Designing a Minibinder for an Emdodecavirus Tail Fiber Assembly Protein

A leucine sits between a proline and a glutamate in a loop of the Emdodecavirus tail fiber assembly protein, a greasy side chain in an acidic stretch. This protein is the target for a 94-residue helical minibinder. All structures and binding outcomes here are computed rather than measured.

Target sequence: MIIYNYHPETKILIGADEADESPLEPGVYLIPAHATTIEPPEPLDGKYIVFLGNEWGYAEVPQTPPAPPVYVPPLPGEVTSVSARQFKLQLYYTGILEIVNGWAQTQPVPVQLAYEYSSTFVKNDPMMRQGFTDLGFTEEQMDDFFNAAALL

Starting binder: SRRERQRRAQRRFERRYRQARRAAIRRLLRAYQAGLISEEQFYRLLQEVLDYPEFYEYELYYIYNYYDEEEFDRFLRYLYEQIVEYAIELLRRV

The predicted pose of the binder on its target:
């Protein structure tokens, strides 16, 4: 059964998928809360396809600011910051440099300036933690990222 | 072409997401079969896996803005791990 996923907040079409069959009940298909069986229209240049509740439409990309992260104080002996060189090299070695470069361009101006011009990247900075959360990193993975970067 | 790369990226994303989701569902199923959660808990946690919220905020950006195929594959592997870890965390909270 083909379903079409959309973002919970922006309602922007993400893509098509196959609904999973319940492993406990053969023939019962599992529908995510933010999916529809309604086929979306053809893409238009410069527009996003958005779900309006019972049909699809077109819109400009809405921007939803991330929630402010809770600041976490550094622990003794913990890596707390790395240089811009170390940070960007670690992005490169983990294969996400261009993804993060592209992601940064979609962010508010203060984030863009911090990413492009900071000489030091501080792990426990609320903007930094929100950035890692936005990119899908766990706290442990962020720690591992900074620990590895500090050795470069 | 650009359109062909976008369609290919969407298909790779959908396949990897489905693989991760199925791996997470298997973790929940094993917990149910071991008697660690009830059938009601199984379906409740399953719905949370299906609705994994952090996933959607980044995938739209990456699919529509193009990036290197190797970097995209690394991101998809990272995403897989995150979804499986989410299921493990859900089970720990039961």
């Amino acid at each position: 059964m083909i379903i079409y996923n959309y973002h919970p907040e922006t309602k922007i079409l993400i893509g098509a998928d196959e609904a999973d069959e319940s492993p406990l009940e053969p023939g019962v298909y599992l529908i995510p809360a933010h999916a529809t069986t309604i086929e979306p229209p053809e893409p238009l240049d410069g527009k996003y396809i958005v779900f309006l509740g019972n049909e699809w439409g077109y819109a400009e990309v809405p921007q939803t600011p991330p929630a402010p992260p809770v600041y976490v104080p550094p622990l003794p002996g913990e890596v707390t910051s790395v240089s811009a060189r170390q940070f960007k090299l670690q992005l490169y070695y983990t294969g996400i440099l261009e993804i993060v470069n592209g992601w940064a361009q979609t962010q508010p101006v203060p984030v863009q300036l911090a990413y492009e011009y900071s000489s030091t990247f501080v792990k426990n900075d609320p903007m930094m933690r929100q950035g890692f959360t936005d990119l899908g990193f766990t706290e442990e993975q962020m720690d591992d990222f900074f620990n590895a970067a500090a050795l470069l | 072409s650009r359109r062909e790369r976008q369609r290919r990226a969407q298909r790779r994303f959908e396949r990897r997401y489905r693989q991760a989701r199925r791996a997470a569902i298997r973790r929940l199923l094993r917990a149910y079969q071991a008697g660690l959660i009830s059938e009601e808990q199984f379906y409740r946690l399953l719905q949370e896996v299906l609705d994994y919220p952090e996933f959607y905020e980044y995938e739209l950006y990456y699919i529509y803005n193009y990036y290197d195929e190797e970097e995209f594959d690394r991101f998809l592997r990272y995403l897989y791990e995150q979804i499986v870890e989410y299921a493990i965390e859900l089970l720990r909270r039961v």

In the starting model, binder helix 1 lays arginines against target Asp17 and Asp20. Helices 1 and 2 meet the leucine, target Leu24, while helix 3 reaches target His7, Pro8 and Ile14. Each round mutates the best design so far, called the template.

In round 1, the binder carries Y43R+I88V and is predicted to bind about as before. In helix 2, Tyr43 hydrogen-bonds to target Ser22 and Glu25 and leans on Leu24. Arginine trades these contacts for a salt bridge to Glu25, perhaps an even exchange, while position 88 makes no lasting contact either way. The template stays.

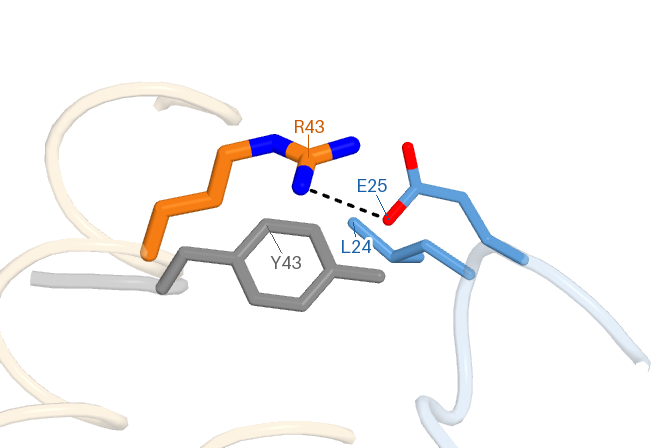
Y43R beside target Leu24 and Glu25, with the old side chain gray, the new one orange and target residues blue. Throughout, dashed lines are the polar contacts of just the one model drawn; some don't hold up in repeat predictions, and the text doesn't count them.

Round 2 tests Y17V+Y32L, whose predicted hold is looser than the template's. In helix 1, Tyr17 only grazes target Asp17, whereas Tyr32 rests against target Leu24. Losing that ring may matter, but the variant cannot be placed reliably, so the cause is uncertain.

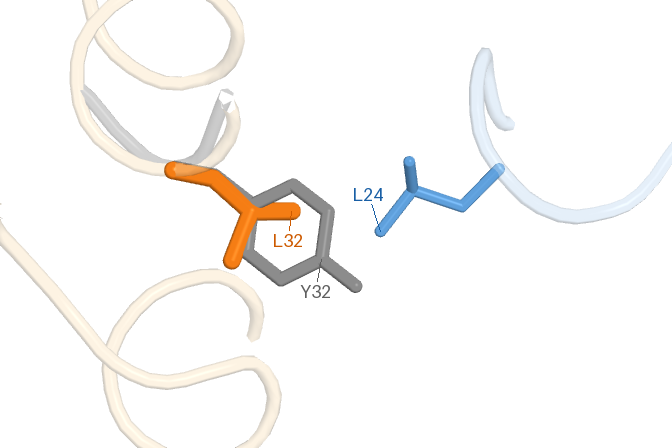
Y32L near target Leu24, with the variant laid onto the template's pose.

In round 3, the modelled interaction of L50Y+E59Y gains greatly in strength. Tyr50 in helix 2 keeps leucine's contacts with target Leu30 and Pro32 and adds a hydrogen bond to Asp20. In helix 3, Glu59 has no steady partner, but Tyr59 lies against target Ile14 and hydrogen-bonds to its backbone. A ring tipped with a hydroxyl suits a nonpolar side chain beside exposed backbone, although the binder also shifts and neither mutation is tested alone. This variant becomes the template.

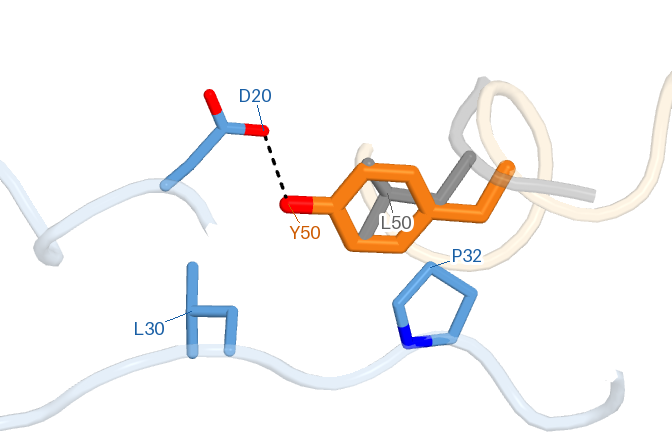
L50Y with target Asp20, Leu30 and Pro32.

Round 4 introduces E14Q+Y43R, which sharply decreases predicted affinity. In helix 1, Gln14 stays against target Gly15 and Ala16, but exchanges glutamate's hydrogen bond to the Ala16 backbone for one to Asn5. Arg43 again pairs with target Glu25, giving up tyrosine's contacts with Ser22, Leu24 and Leu30. Y43R is tolerated in round 1, so Gln14 or the changed template may account for the difference.

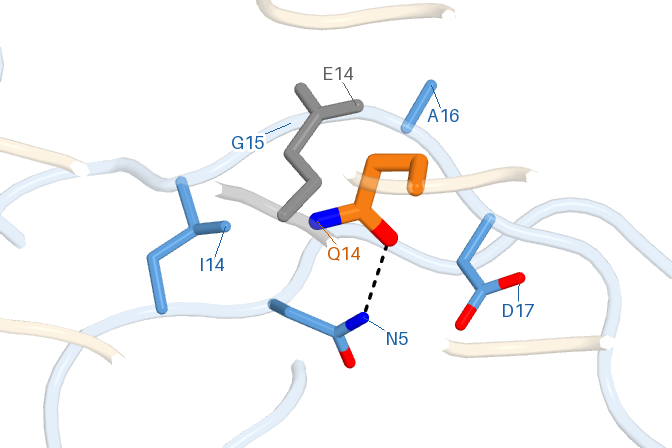
E14Q with target Asn5, Gly15 and Ala16.

With E14F+Y56L in round 5, the binder is expected to bind less readily. Phe14 touches target Ile14, Gly15 and Asp17, but its side chain cannot hydrogen-bond to the Ala16 backbone. In helix 3, Leu56 retains target His7 and Ile14 but misses Pro8, which the longer tyrosine reaches. Either loss could contribute.

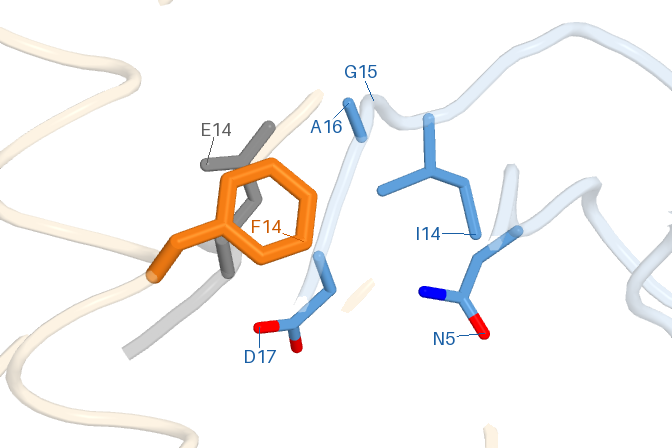
E14F with target Ile14, Gly15, Ala16 and Asp17.

Round 6 brings F13I+L29F, and the computed hold is much looser. Both positions lie in helix 1. Phe13 contacts target Ile14, and isoleucine loses that contact. Phe29 adds target Leu24 to leucine's contact with Pro23, yet the binder shifts and its Leu60 leaves target Ile14. The added bulk does not appear to repay these losses.

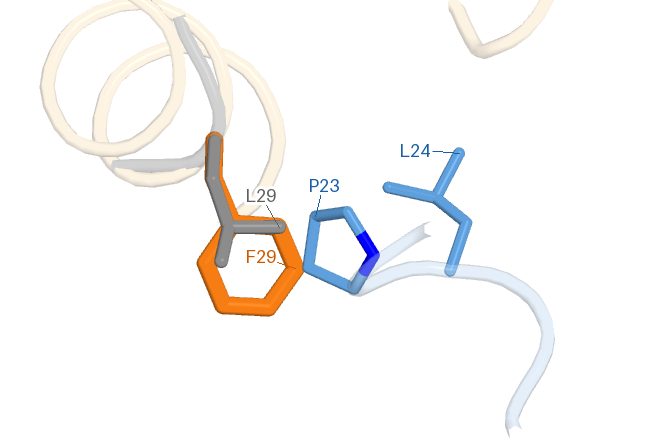
L29F with target Pro23 and Leu24.

In round 7, L60W+Y61L loses much of the template's predicted strength. In helix 3, Leu60 fits against target Ile12 and Ile14, while Tyr61 lies along Pro68 and Pro69. Trp60 meets target Tyr48 instead, and Leu61 finds no steady partner. Tryptophan may be too large for the isoleucine patch, and leucine lacks the flat face that stacks well on prolines.

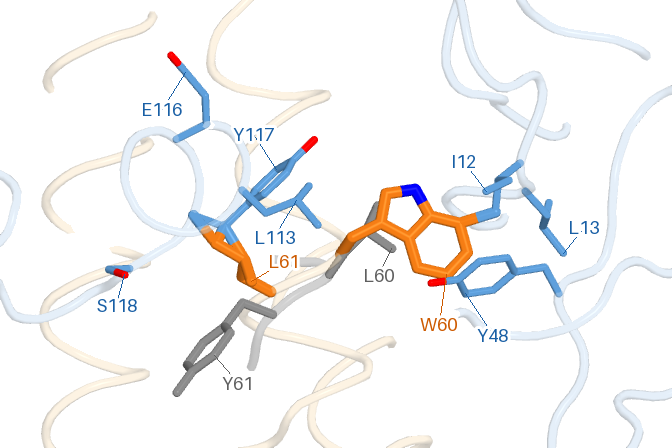
L60W+Y61L with target residues including Ile12, Leu13 and Tyr48.

The R21T+Y78R mutations of round 8 greatly decrease modelled affinity. Arg21 in helix 1 forms salt bridges with target Asp17 and Asp20 and hydrogen-bonds to the Glu18 backbone. Short, neutral threonine does none of this. In helix 4, Tyr78 rests on target Pro73, whereas arginine only brushes Val72 and Leu75. Two separate patches thus lose a suitable partner at once.

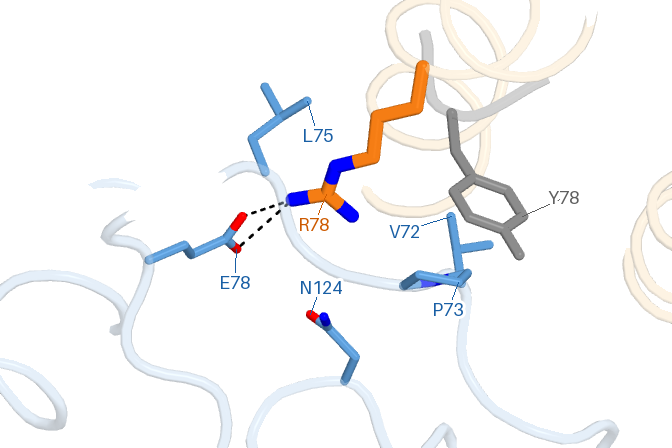
Y78R with target Val72, Pro73 and Leu75.

Bearing F42I+Y58H in round 9, the binder is predicted to bind less readily. Phe42 in helix 2 spans target Pro23 and Leu24, but isoleucine reaches only Leu24. In helix 3, His58 preserves tyrosine's contacts with target Pro69 and Tyr71 and its hydrogen bond to the Val70 backbone, though it covers Val70 less. Reduced nonpolar contact is a plausible cause.

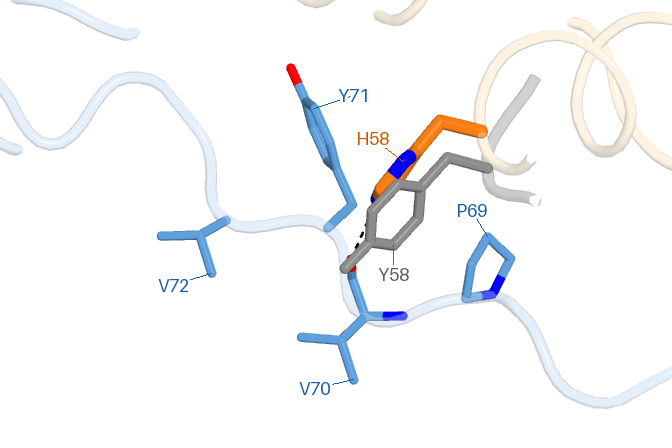
Y58H with target Pro69, Val70 and Tyr71.

Round 10 tests R21N+L60N, whose expected hold is far looser than the template's. Like threonine, Asn21 loses arginine's links to the acidic patch. Asn60 hydrogen-bonds to target His7 but abandons Ile12 and Ile14. Small polar side chains seem poor substitutes for a long positive one at the first site and a hydrophobic one at the second, though their effects cannot be separated.

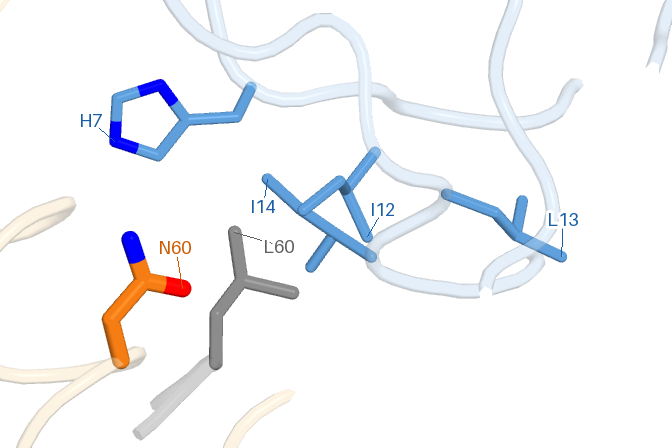
L60N with target His7, Ile12 and Ile14.

In round 11, the Y50V interaction gains predicted strength. Valine gives up the hydrogen bond to target Asp20 but still touches Leu30 and Pro32. As the binder resettles, its Leu46 regains target Leu30 and its Asp51 meets target Ala33, so the smaller side chain may let helix 2 seat better. This also hints that Tyr59 drives the gain in round 3. Val50 joins the template.

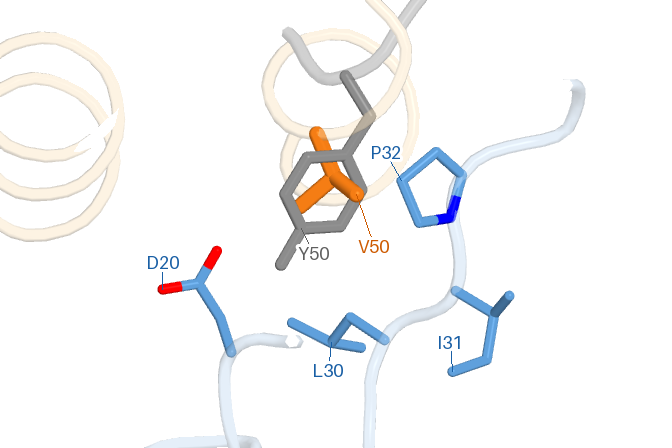
Y50V with target Asp20, Leu30 and Pro32.

Round 12 introduces Q47R+E81R, which strongly decreases computed affinity. In helix 2, Arg47 keeps glutamine's hydrogen bond to the target Ile31 backbone, and position 81 in helix 4 has no steady contact before or after. The binder shifts, but the mutated residues' own contacts do not explain the result.

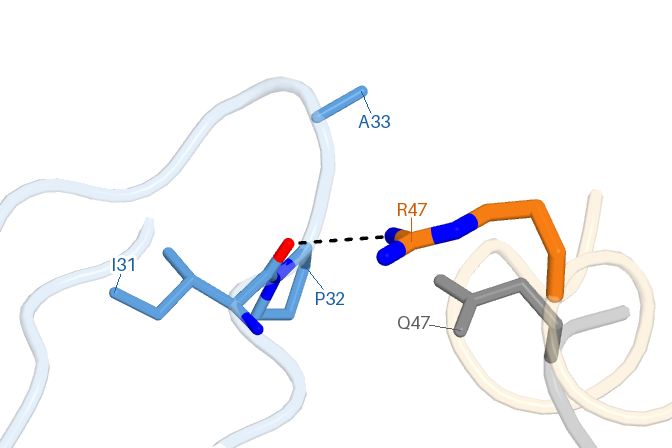
Q47R with target Ile31, Pro32 and Ala33.

With Y56L+Y61I in round 13, the binder is predicted to bind far less readily. Leu56 now loses all of tyrosine's contacts with target His7, Pro8 and Ile14, and Ile61 moves from target Pro68 and Pro69 to Pro73. Binder Phe13 and Glu14 also lose contacts. Together with rounds 5 and 7, this suggests that the rings help hold helix 3 in place.

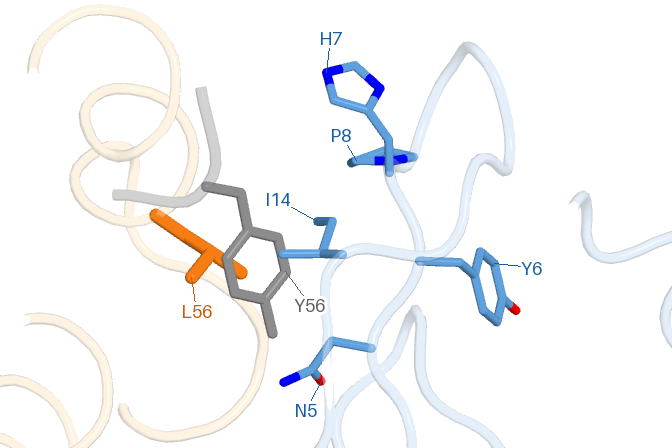
Y56L with target His7, Pro8 and Ile14.

Round 14 brings R18W+Y32W, and the modelled hold is much looser. Binder Arg18 only skims target Asp17 and Glu18, while Tyr32 touches target Leu24. Tryptophan removes a positive charge near the acids and may crowd the leucine, but no trustworthy pose emerges to test either idea.

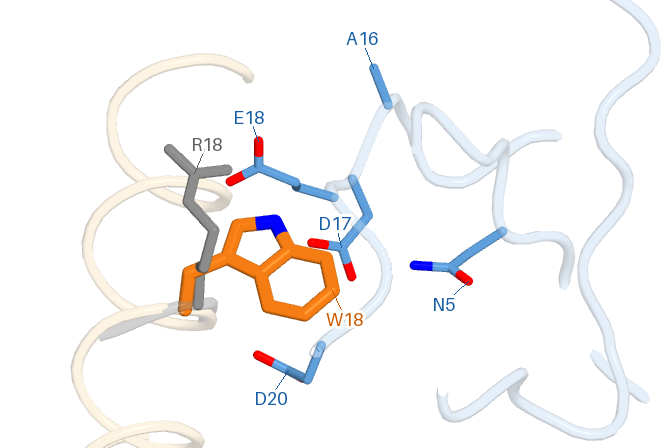
R18W near target Asp17, Glu18 and Asp20, with the variant laid onto the template's pose.

In round 15, the F42H+N65D interaction loses a great deal of predicted strength. His42, like isoleucine earlier, keeps target Leu24 but loses Pro23. In the loop after helix 3, Asn65 touches target Pro65, and aspartate does not. Both mutations place more polar groups near prolines, which may be a poor match.

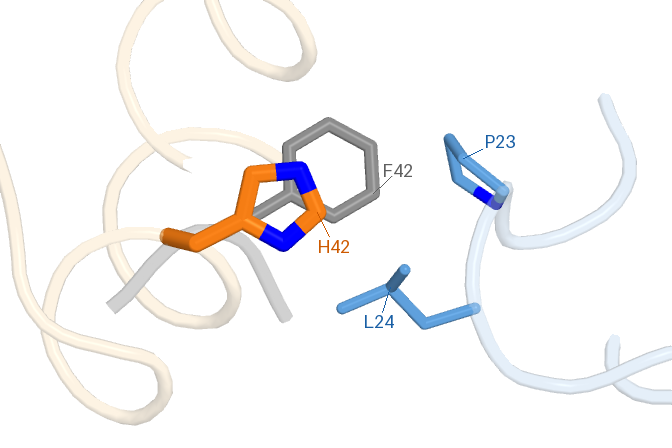
F42H with target Pro23 and Leu24.

The D51E+Y58V mutations of round 16 increase expected affinity. In the loop after helix 2, Glu51 keeps aspartate's hydrogen bond to the target Ala33 backbone. One carbon longer, it also lies against Pro32 and His34 and hydrogen-bonds to the histidine. Val58 maintains tyrosine's contacts with target Pro69 and Tyr71, and binder Tyr78 now reaches Tyr71 too. Either mutation could supply the gain, and both enter the template.

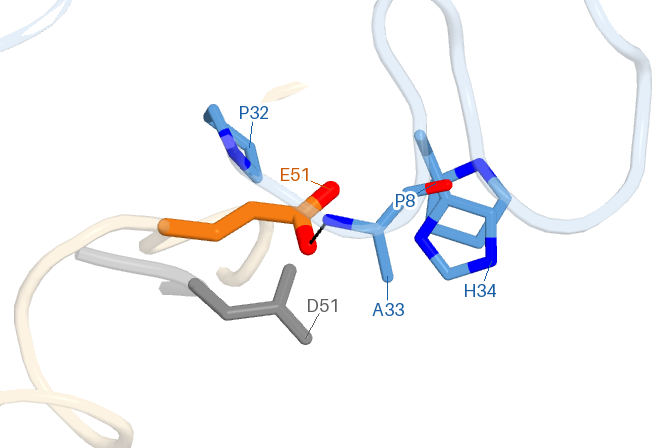
D51E with target Pro32, Ala33 and His34.

Carrying E57N in round 17, the binder is predicted to bind less readily. In helix 3, Glu57 makes only glancing contact with target His7 and Pro69, whereas asparagine hydrogen-bonds to His7. That new bond does not explain a loss. Asparagine is a poorer helix former, and the binder's shift loosens its Arg21 against target Asp20, so the cost may be indirect.

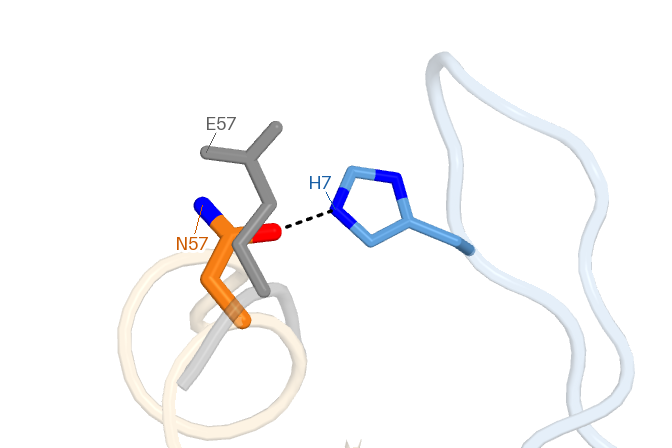
E57N with target His7.

Round 18 tests F13Y+E14N, whose computed hold is far looser than the template's. In the template, Phe13 contacts target Ile14, and Glu14 lies along target Gly15 and Ala16 with its hydrogen bond to the backbone. Asparagine may be too short for that role, or the tyrosine hydroxyl may intrude, but the variant's pose is too uncertain to tell.

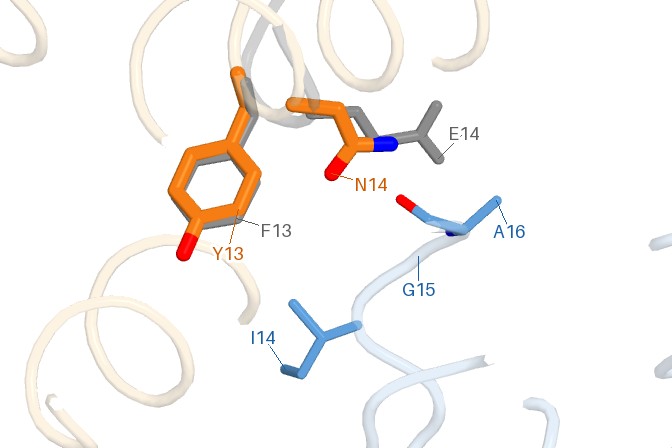
F13Y+E14N near target Ile14, Gly15 and Ala16, with the variant laid onto the template's pose.

The best design is the round 16 template, which differs from the start by L50V+D51E+Y58V+E59Y. It is predicted to bind far more strongly than the starting binder, and its interface is modelled with confidence.

Final binder: SRRERQRRAQRRFERRYRQARRAAIRRLLRAYQAGLISEEQFYRLLQEVVEYPEFYEVYLYYIYNYYDEEEFDRFLRYLYEQIVEYAIELLRRV

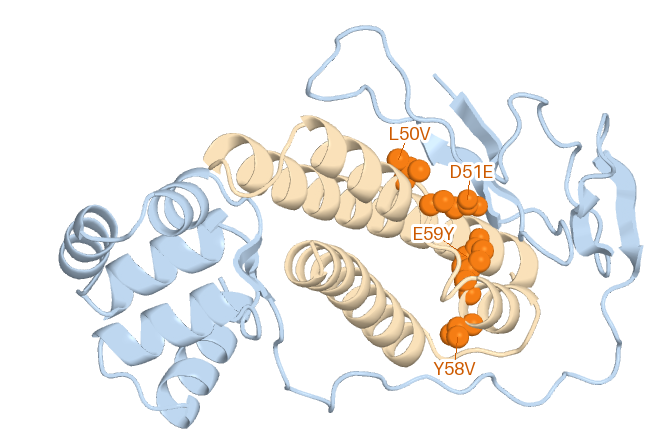
The final complex, with the target pale blue, the binder pale orange and side chains that differ from the start as orange spheres.

The predictions favor a binder that matches each patch of this target separately, although paired mutations leave most individual preferences as inferences. Around target Ile12 and Ile14, they favor Phe13, Tyr56, Tyr59 and a medium-sized hydrophobic residue at binder position 60, with Glu14 reaching the nearby target backbone. The acidic patch at target Asp17 and Asp20 calls for a long positive side chain such as Arg21. The target's Pro23–Leu24 loop suits the binder's Tyr32, Phe42 and Tyr43, and its proline-rich stretch from Pro68 to Pro74 suits the rings of Tyr61 and Tyr78, while valine suffices at binder position 58.

Near target Leu30, the predictions prefer a compact valine to tyrosine at binder position 50, and they support Glu51 reaching toward target His34. They disfavor shortening Arg21, replacing Glu14, swapping out the rings at binder positions 13, 32, 42, 56 and 61, and putting tryptophan or asparagine at position 60. They also caution against choosing a side chain for a hydrogen bond alone, since Val50 gives one up and improves the modelled binding, while Asn57 gains one and weakens it.